Interviewer: The target is the bacterial crossover junction endodeoxyribonuclease RuvC: MVIGFDPGIATTGYGVVSGSSRGDGRYVARTHGVIETTAETPTPERLAYIHDRVSLLLRHHKPSGAAVEKLFFGRNAPTAMAVGQARGVILLALAQARVPVVEYTPLEVKSALAGFGRAPKAQMQRMIQVLLELDAIPRPDDAADGLALALTYLRLAAGRLARAGASADM

The starting minibinder is: EKPSEVIRNFKKQANFLIKNMGDEGFLIGELKVTIAQAKIFREDNVKDPKDKKELKKLIKKAAKIIKKLKKRLKRR

Predicted structure:
């Protein structure tokens, strides 16, 4: 069982995914959702709230690992600082809970799930729905991104030994 | 990304999985991912009939292998 986080100070997405208990190659979405804060709340209190909610998720689900979106430096993104703050709080909660962390770029998630790095968001959402056998595309988008990160982690970890020779080509 | 390059990567992925005869559950799961990727890519990103036929052929091959693996898995 693994958890994925899509960091953001206003909205942090999360998704919890496990492999099937029968070992039949199926993936199960256990839960997904968002952690929301409002701009009217001072930043330290917003970050404390995110930390508290992430810590609660980790105590409740007890994941064996977590996937977090790797921060990519854009040229100038006013929200990059806020994303970095939320991301740092999430990483702190994971370290305190002793949950191992793997980081993925958006390119890596898209390549893993859709098979190519420029997959449109709508196509990524269809992939998540199909692979997790969901009746509908998960909402909101941030929660779907959390599921995508968790699914990427679980899939790549399960494939590690089988790909040892092929991954050296990267 | 050119469709031919993406299709070649789908073929490489499937061929690697076929060569790694082992855990049936793992191979079934990874081949299902390859099938889903190829189906959606064919529907959303491919216009050339030759490329569509290539993907249809890959999907059929992977589906047959999944059937064989599922039979082996049921014996366990």
């Amino acid at each position: 069982m693994v958890i994925g986080f899509d960091p953001g100070i206003a909205t942090t997405g999360y998704g919890v995914v496990s492999g099937s208990s029968r070992g039949d190659g199926r993936y199960v979405a256990r839960t997904h959702g968002v952690i929301e804060t409002t701009a009217e709340t001072p930043t330290p209190e917003r970050l404390a709230y995110i930390h508290d909610r992430v810590s609660l998720l980790l105590r409740h689900h007890k994941p064996s690992g977590a996937a977090v979106e790797k921060l990519f430096f854009g040229r100038n993104a006013p929200t990059a600082m806020a994303v970095g703050q939320a991301r740092g709080v999430i990483l702190l909660a994971l370290a305190q809970a002793r949950v191992p962390v793997v980081e993925y770029t958006p390119l890596e998630v898209k390549s893993a799930l859709a098979g190519f790095g420029r997959a449109p968001k709508a196509q990524m959402q269809r992939m998540i729905q199909v692979l997790l056998e969901l009746d509908a595309i998960p909402r909101p988008d941030d929660a779907a991104d959390g599921l995508a990160l968790a699914l990427t982690y679980l899939r790549l970890a399960a494939g590690r030994l089988a790909r040892a020779g092929a991954s050296a080509d990267m | 990304e050119k469709p031919s390059e993406v299709i070649r990567n789908f073929k490489k992925q499937a061929n690697f999985l076929i060569k790694n005869m082992g855990d049936e559950g793992f191979l079934i799961g990874e081949l299902k991912v390859t099938i889903a990727q190829a189906k959606i890519f064919r529907e959303d990103n491919v216009k050339d009939p030759k490329d569509k036929k290539e993907l249809k052929k890959l999907i059929k091959k992977a589906a047959k292998i999944i059937k064989k693996l599922k039979k082996r898995l049921k014996r366990r």

Designer: All structures and binding effects here are computed rather than measured, and could be mistaken.

Interviewer: What is the expected affinity change for the binder's F16D+N20V variant?

Designer: None to speak of is predicted. On the binder's first helix, F16 rests against target R163, and aspartate gives that up. Position 20 has no lasting target contact as asparagine or valine. The F16 contact seems dispensable, and the starting design remains the parent sequence.

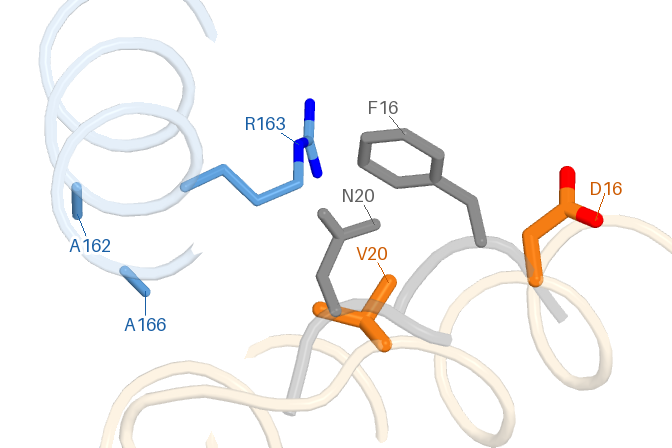
F16D+N20V near target A162, R163 and A166, with old side chains gray, new ones orange and target residues blue. Throughout, dashed lines are the polar contacts of just the one model drawn; the discussion ignores those that don't recur across predictions.

Interviewer: Should I prioritize N45D when choosing which binders to make?

Designer: No, predicted binding falls sharply. Binder loop residue N45 hydrogen-bonds to target Q123, and so does aspartate, so the contacts don't explain the loss. Perhaps another negative charge is unwelcome right after the binder's E43 and D44.

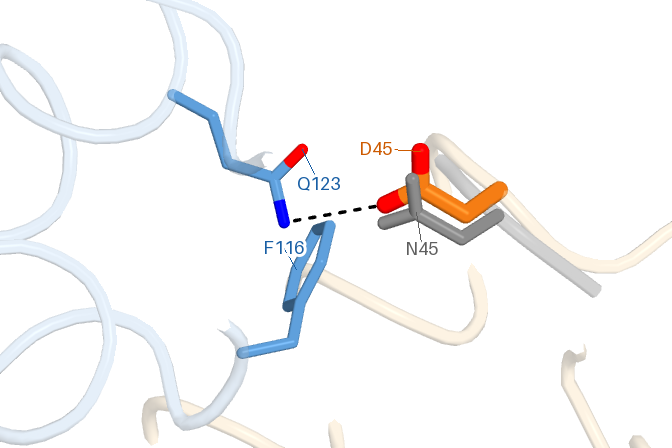
N45D with target F116 and Q123.

Interviewer: If you tried V6F+I40M, what would you anticipate for binding?

Designer: A decline, by the prediction. In the first helix, V6 lies against target F116, and phenylalanine also reaches G115. In the second, methionine meets target Q123, R126 and M127, just as I40 does. But binder F10, F16 and F26 lose contact with target G115, R163 and A162, respectively. The bulk at position 6 may displace the first helix, though neither replacement is tested alone.

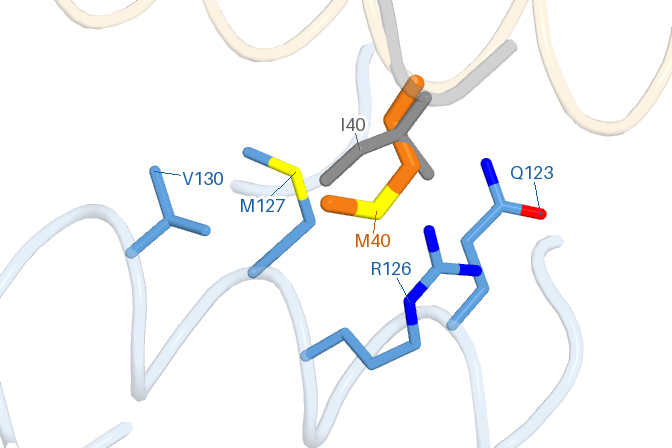
I40M with target Q123, R126, M127 and V130.

Interviewer: How is affinity expected to change with K32I?

Designer: A large decrease is predicted. Lysine and isoleucine at this second-helix position both merely graze target D24 and R26, so local contacts explain little. Farther away, binder E1 and V6 leave target F116, F10 leaves target G115, and binder K61 comes near the similarly charged target R155. The replacement may alter how the whole binder sits.

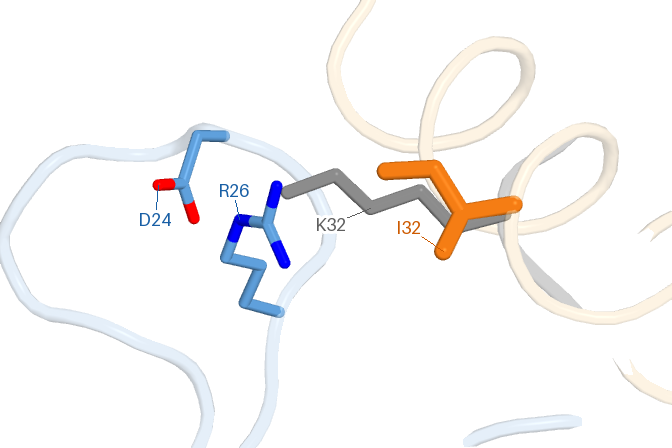
K32I with target D24 and R26.

Interviewer: Does E30N+F41P deserve priority?

Designer: No, modelled binding drops steeply, and the binder can't be placed reliably. In the parent sequence's second helix, E30 forms a salt bridge with target R155, and F41 leans on target F116. Asparagine removes the charge, while proline removes the ring and tends to break helices. Either could be responsible.

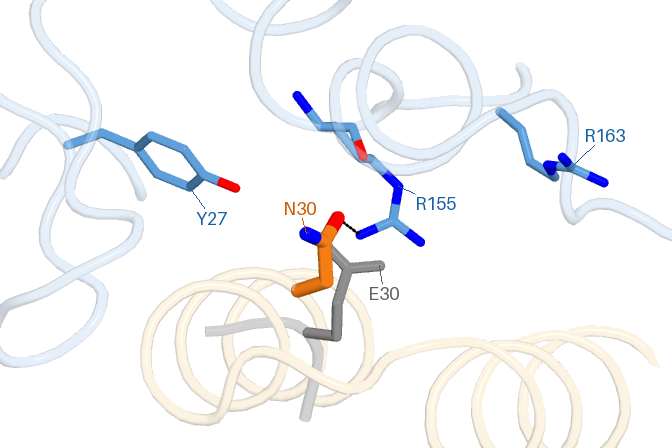
E30N with target Y27, R155 and R163.

Interviewer: What would you anticipate from F41L+N45Y?

Designer: A severe predicted decline, again with no trustworthy docking arrangement. Leucine is smaller than the F41 ring that meets target F116, and tyrosine is much bulkier than the N45 amide that bonds to target Q123. This corner may need a close fit, but I can't divide the blame.

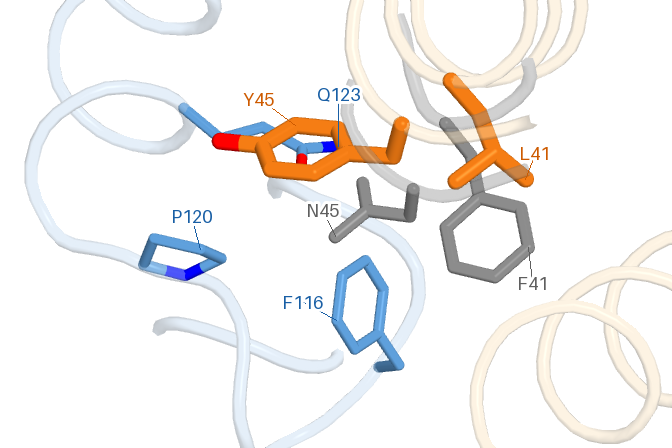
F41L+N45Y with target F116, P120 and Q123.

Interviewer: What affinity change is expected in the round with Q37M+E43D?

Designer: A large computed decrease. From the second helix, Q37 hydrogen-bonds to the backbone of target A112 and L113 and touches M127. Methionine lies along target L113, A114 and G115, but loses those bonds and the M127 contact. The shorter aspartate at 43 also gives up glutamate's salt bridge to target R126. Both polar losses plausibly matter.

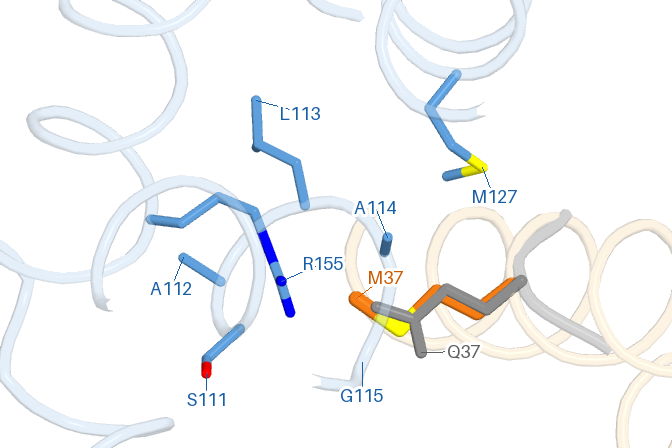
Q37M with target A112, L113, A114, G115 and M127.

Interviewer: Should I put F16P high on my list?

Designer: No, predicted binding falls. Proline loses the contact with target R163, and binder F26 slips off target A158. Since F16D+N20V sheds the same R163 contact without apparent cost, I suspect proline's distortion of the first helix.

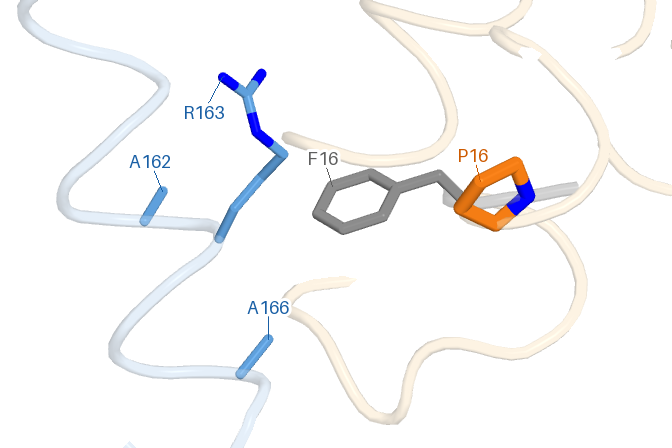
F16P with target A162, R163 and A166.

Interviewer: And if you tried V6Y+F16N?

Designer: The models predict a decline. Tyrosine gives up valine's hold on target F116 and only brushes A114 and G115. Asparagine loses target R163, and binder F10 comes away from G115. Both variants with a ring at position 6 lose that F10 contact, suggesting a small side chain fits better, though each carries a second replacement.

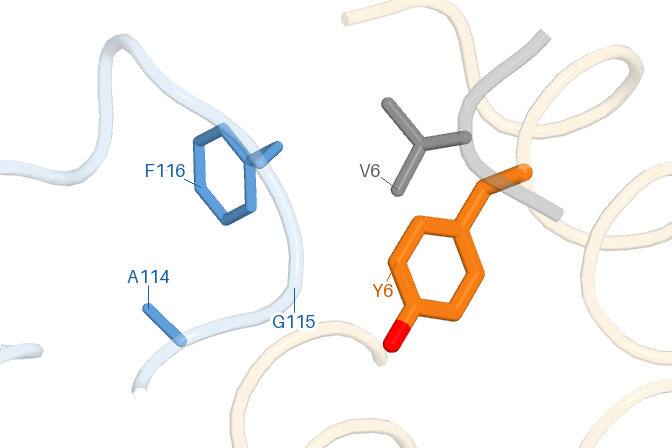
V6Y with target A114, G115 and F116.

Interviewer: What is the expected affinity change for E1D?

Designer: Hardly any is predicted. At the binder's tip, E1 touches target F116 and R118 and hydrogen-bonds to the backbone of G117 and R118. The shorter aspartate only skims R118, so these terminal contacts appear to contribute little. The parent sequence is still the starting design.

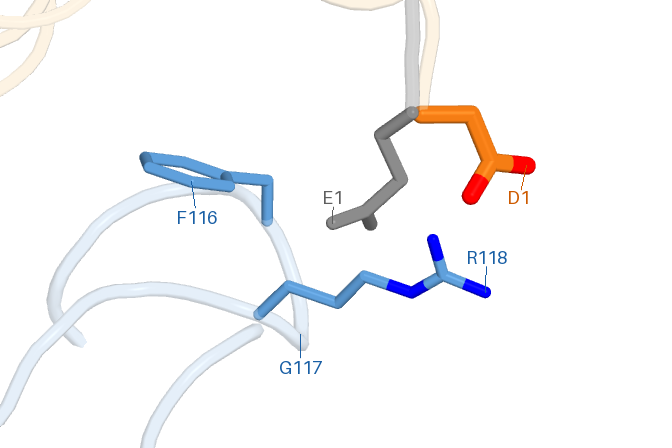
E1D with target F116, G117 and R118.

Interviewer: Should I prioritize Q37R?

Designer: Yes, predicted binding rises. Arginine keeps glutamine's hydrogen bonds to the backbone of target A112 and L113 and its contacts with L113, A114 and M127, while adding G115. Methionine also reaches G115 but cannot make those bonds, so length combined with hydrogen-bond donors is probably what suits this site. The gain comes despite the nearby positive charge of target R155 and the loss of binder F16's contact with target R163. Q37R joins the parent sequence.

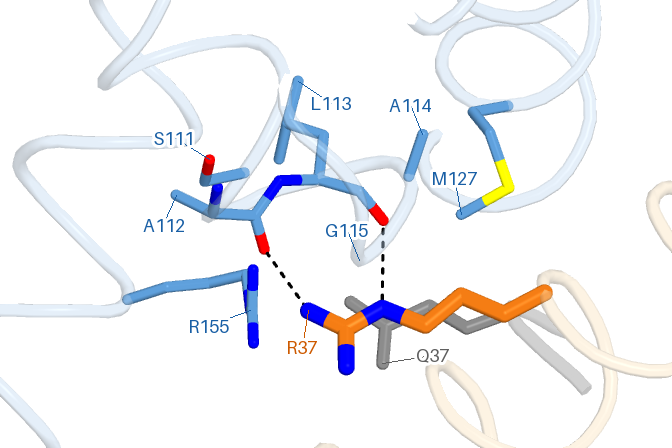
Q37R with target A112, L113, A114, G115, M127 and R155.

Interviewer: What would you anticipate from adding E1D+E30R?

Designer: A steep decline in predicted binding, with no dependable placement of the binder. E1 now only grazes the target, and E1D alone makes little difference in the starting design. That points to E30R, which replaces the salt-bridge partner of target R155 with a positive charge, likely causing repulsion.

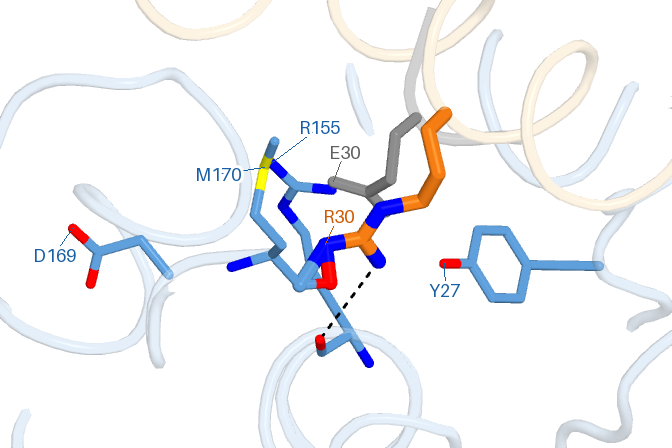
E30R with target Y27, R155, D169 and M170.

Interviewer: What affinity change do you expect from F26L+L73I?

Designer: No real change is computed. Early in the second helix, F26 covers target A158, G159 and A162; leucine meets R160 instead, and binder E30 gains a hydrogen bond to target Y27. In the third helix, L73's faint contact with target G23 and D24 disappears. This edge seems adaptable, and the parent sequence stays as it is.

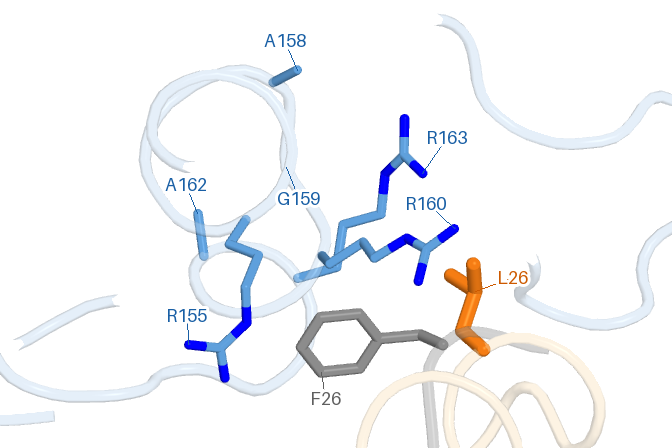
F26L with target A158, G159, R160 and A162.

Interviewer: Is E43G one to prioritize?

Designer: No, binding is predicted to fall. Glycine removes the salt bridge to target R126 and may also loosen the second helix. Aspartate misses that bridge too, so glutamate's reach probably matters along with its charge.

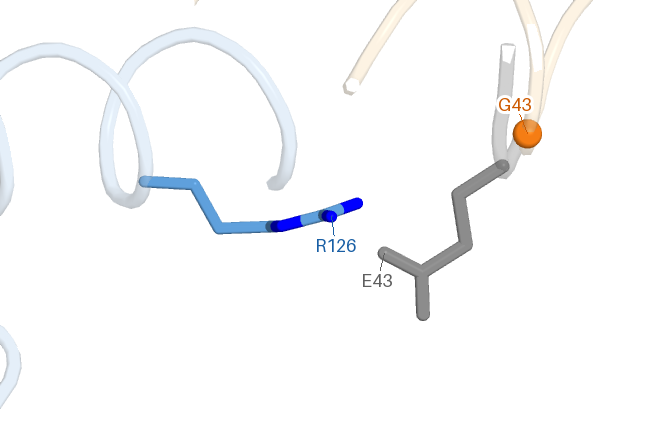
E43G with target R126.

Interviewer: If you tried V33I+I40F, what would you anticipate?

Designer: An improvement in modelled binding. Both sit in the second helix. Isoleucine at 33 keeps valine's contact with target L131 but not R155. Phenylalanine at 40 retains target Q123, R126 and M127 and adds V130, perhaps covering that partly hydrophobic surface better than isoleucine or methionine. The binder also shifts: its F26 trades target A158, G159 and A162 for G25 and R160, and its E30 gains target L161. Neither replacement can take sole credit, and both enter the parent sequence.

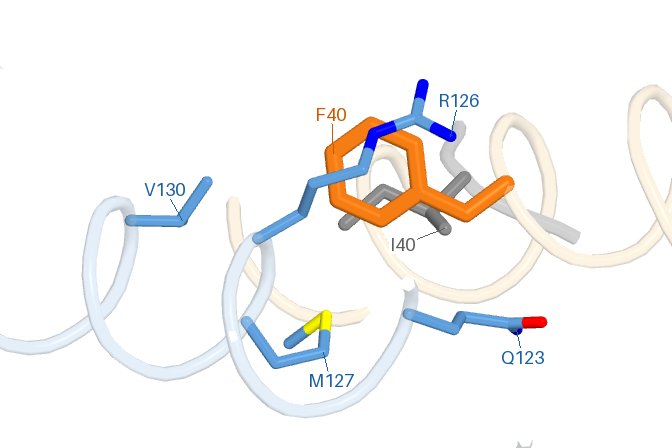
I40F with target Q123, R126, M127 and V130.

Interviewer: What is the expected affinity change for D23N+F26K?

Designer: Little or none is predicted. Binder loop residue D23 now forms a salt bridge with target R160, whereas asparagine just brushes target G23. F26 touches target D24, G25, R160 and L161, and lysine keeps only D24. Binder E30 also loses target L161. The contacts don't explain why this costs so little, though it fits a tolerant edge. The parent sequence is kept.

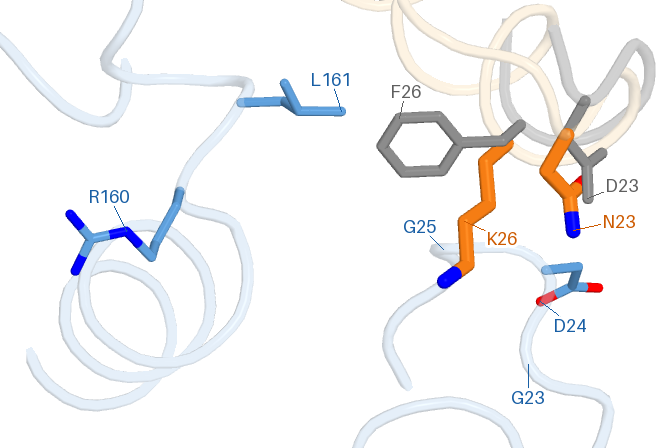
D23N+F26K with target G23, D24, G25, R160 and L161.

Interviewer: Which design comes out best overall?

Designer: The one carrying V33I+Q37R+I40F, with a confidently modelled interface and far better predicted binding than the start: EKPSEVIRNFKKQANFLIKNMGDEGFLIGELKITIARAKFFREDNVKDPKDKKELKKLIKKAAKIIKKLKKRLKRR

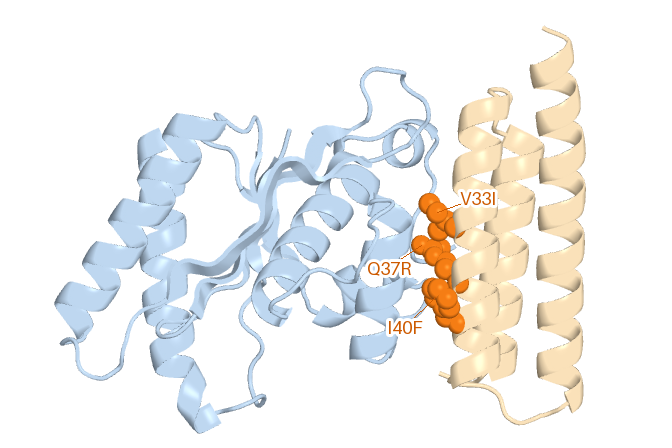
The whole final complex, with the target pale blue, the binder pale orange and side chains that differ from the start as orange spheres.

Interviewer: What does this target want from a binder?

Designer: The predictions favor an interface carried by the binder's second helix. Position 37 does best with arginine, a long donor to the backbone of target A112 and L113. Hydrophobic I33 and F40, favored as a pair, cover target L131, M127 and V130. Acids flank them, with E30 facing target R155, and E43 and D44 facing target R126. Around target G115 and F116, the models support keeping a small V6, aromatic F10 and F41, and a neutral N45, though much of that evidence is indirect or comes from paired replacements.

Binder positions 1, 20, 23, 26 and 73 look more forgiving, as does 16 in the variant with aspartate. The predictions argue against removing or reversing the charge at 30, shortening E43, placing proline in the helices, and putting rings at 6, aspartate at 45 or isoleucine at 32. Above all, they favor adding contact along the second helix while preserving its backbone hydrogen bonds to the target and its salt bridges.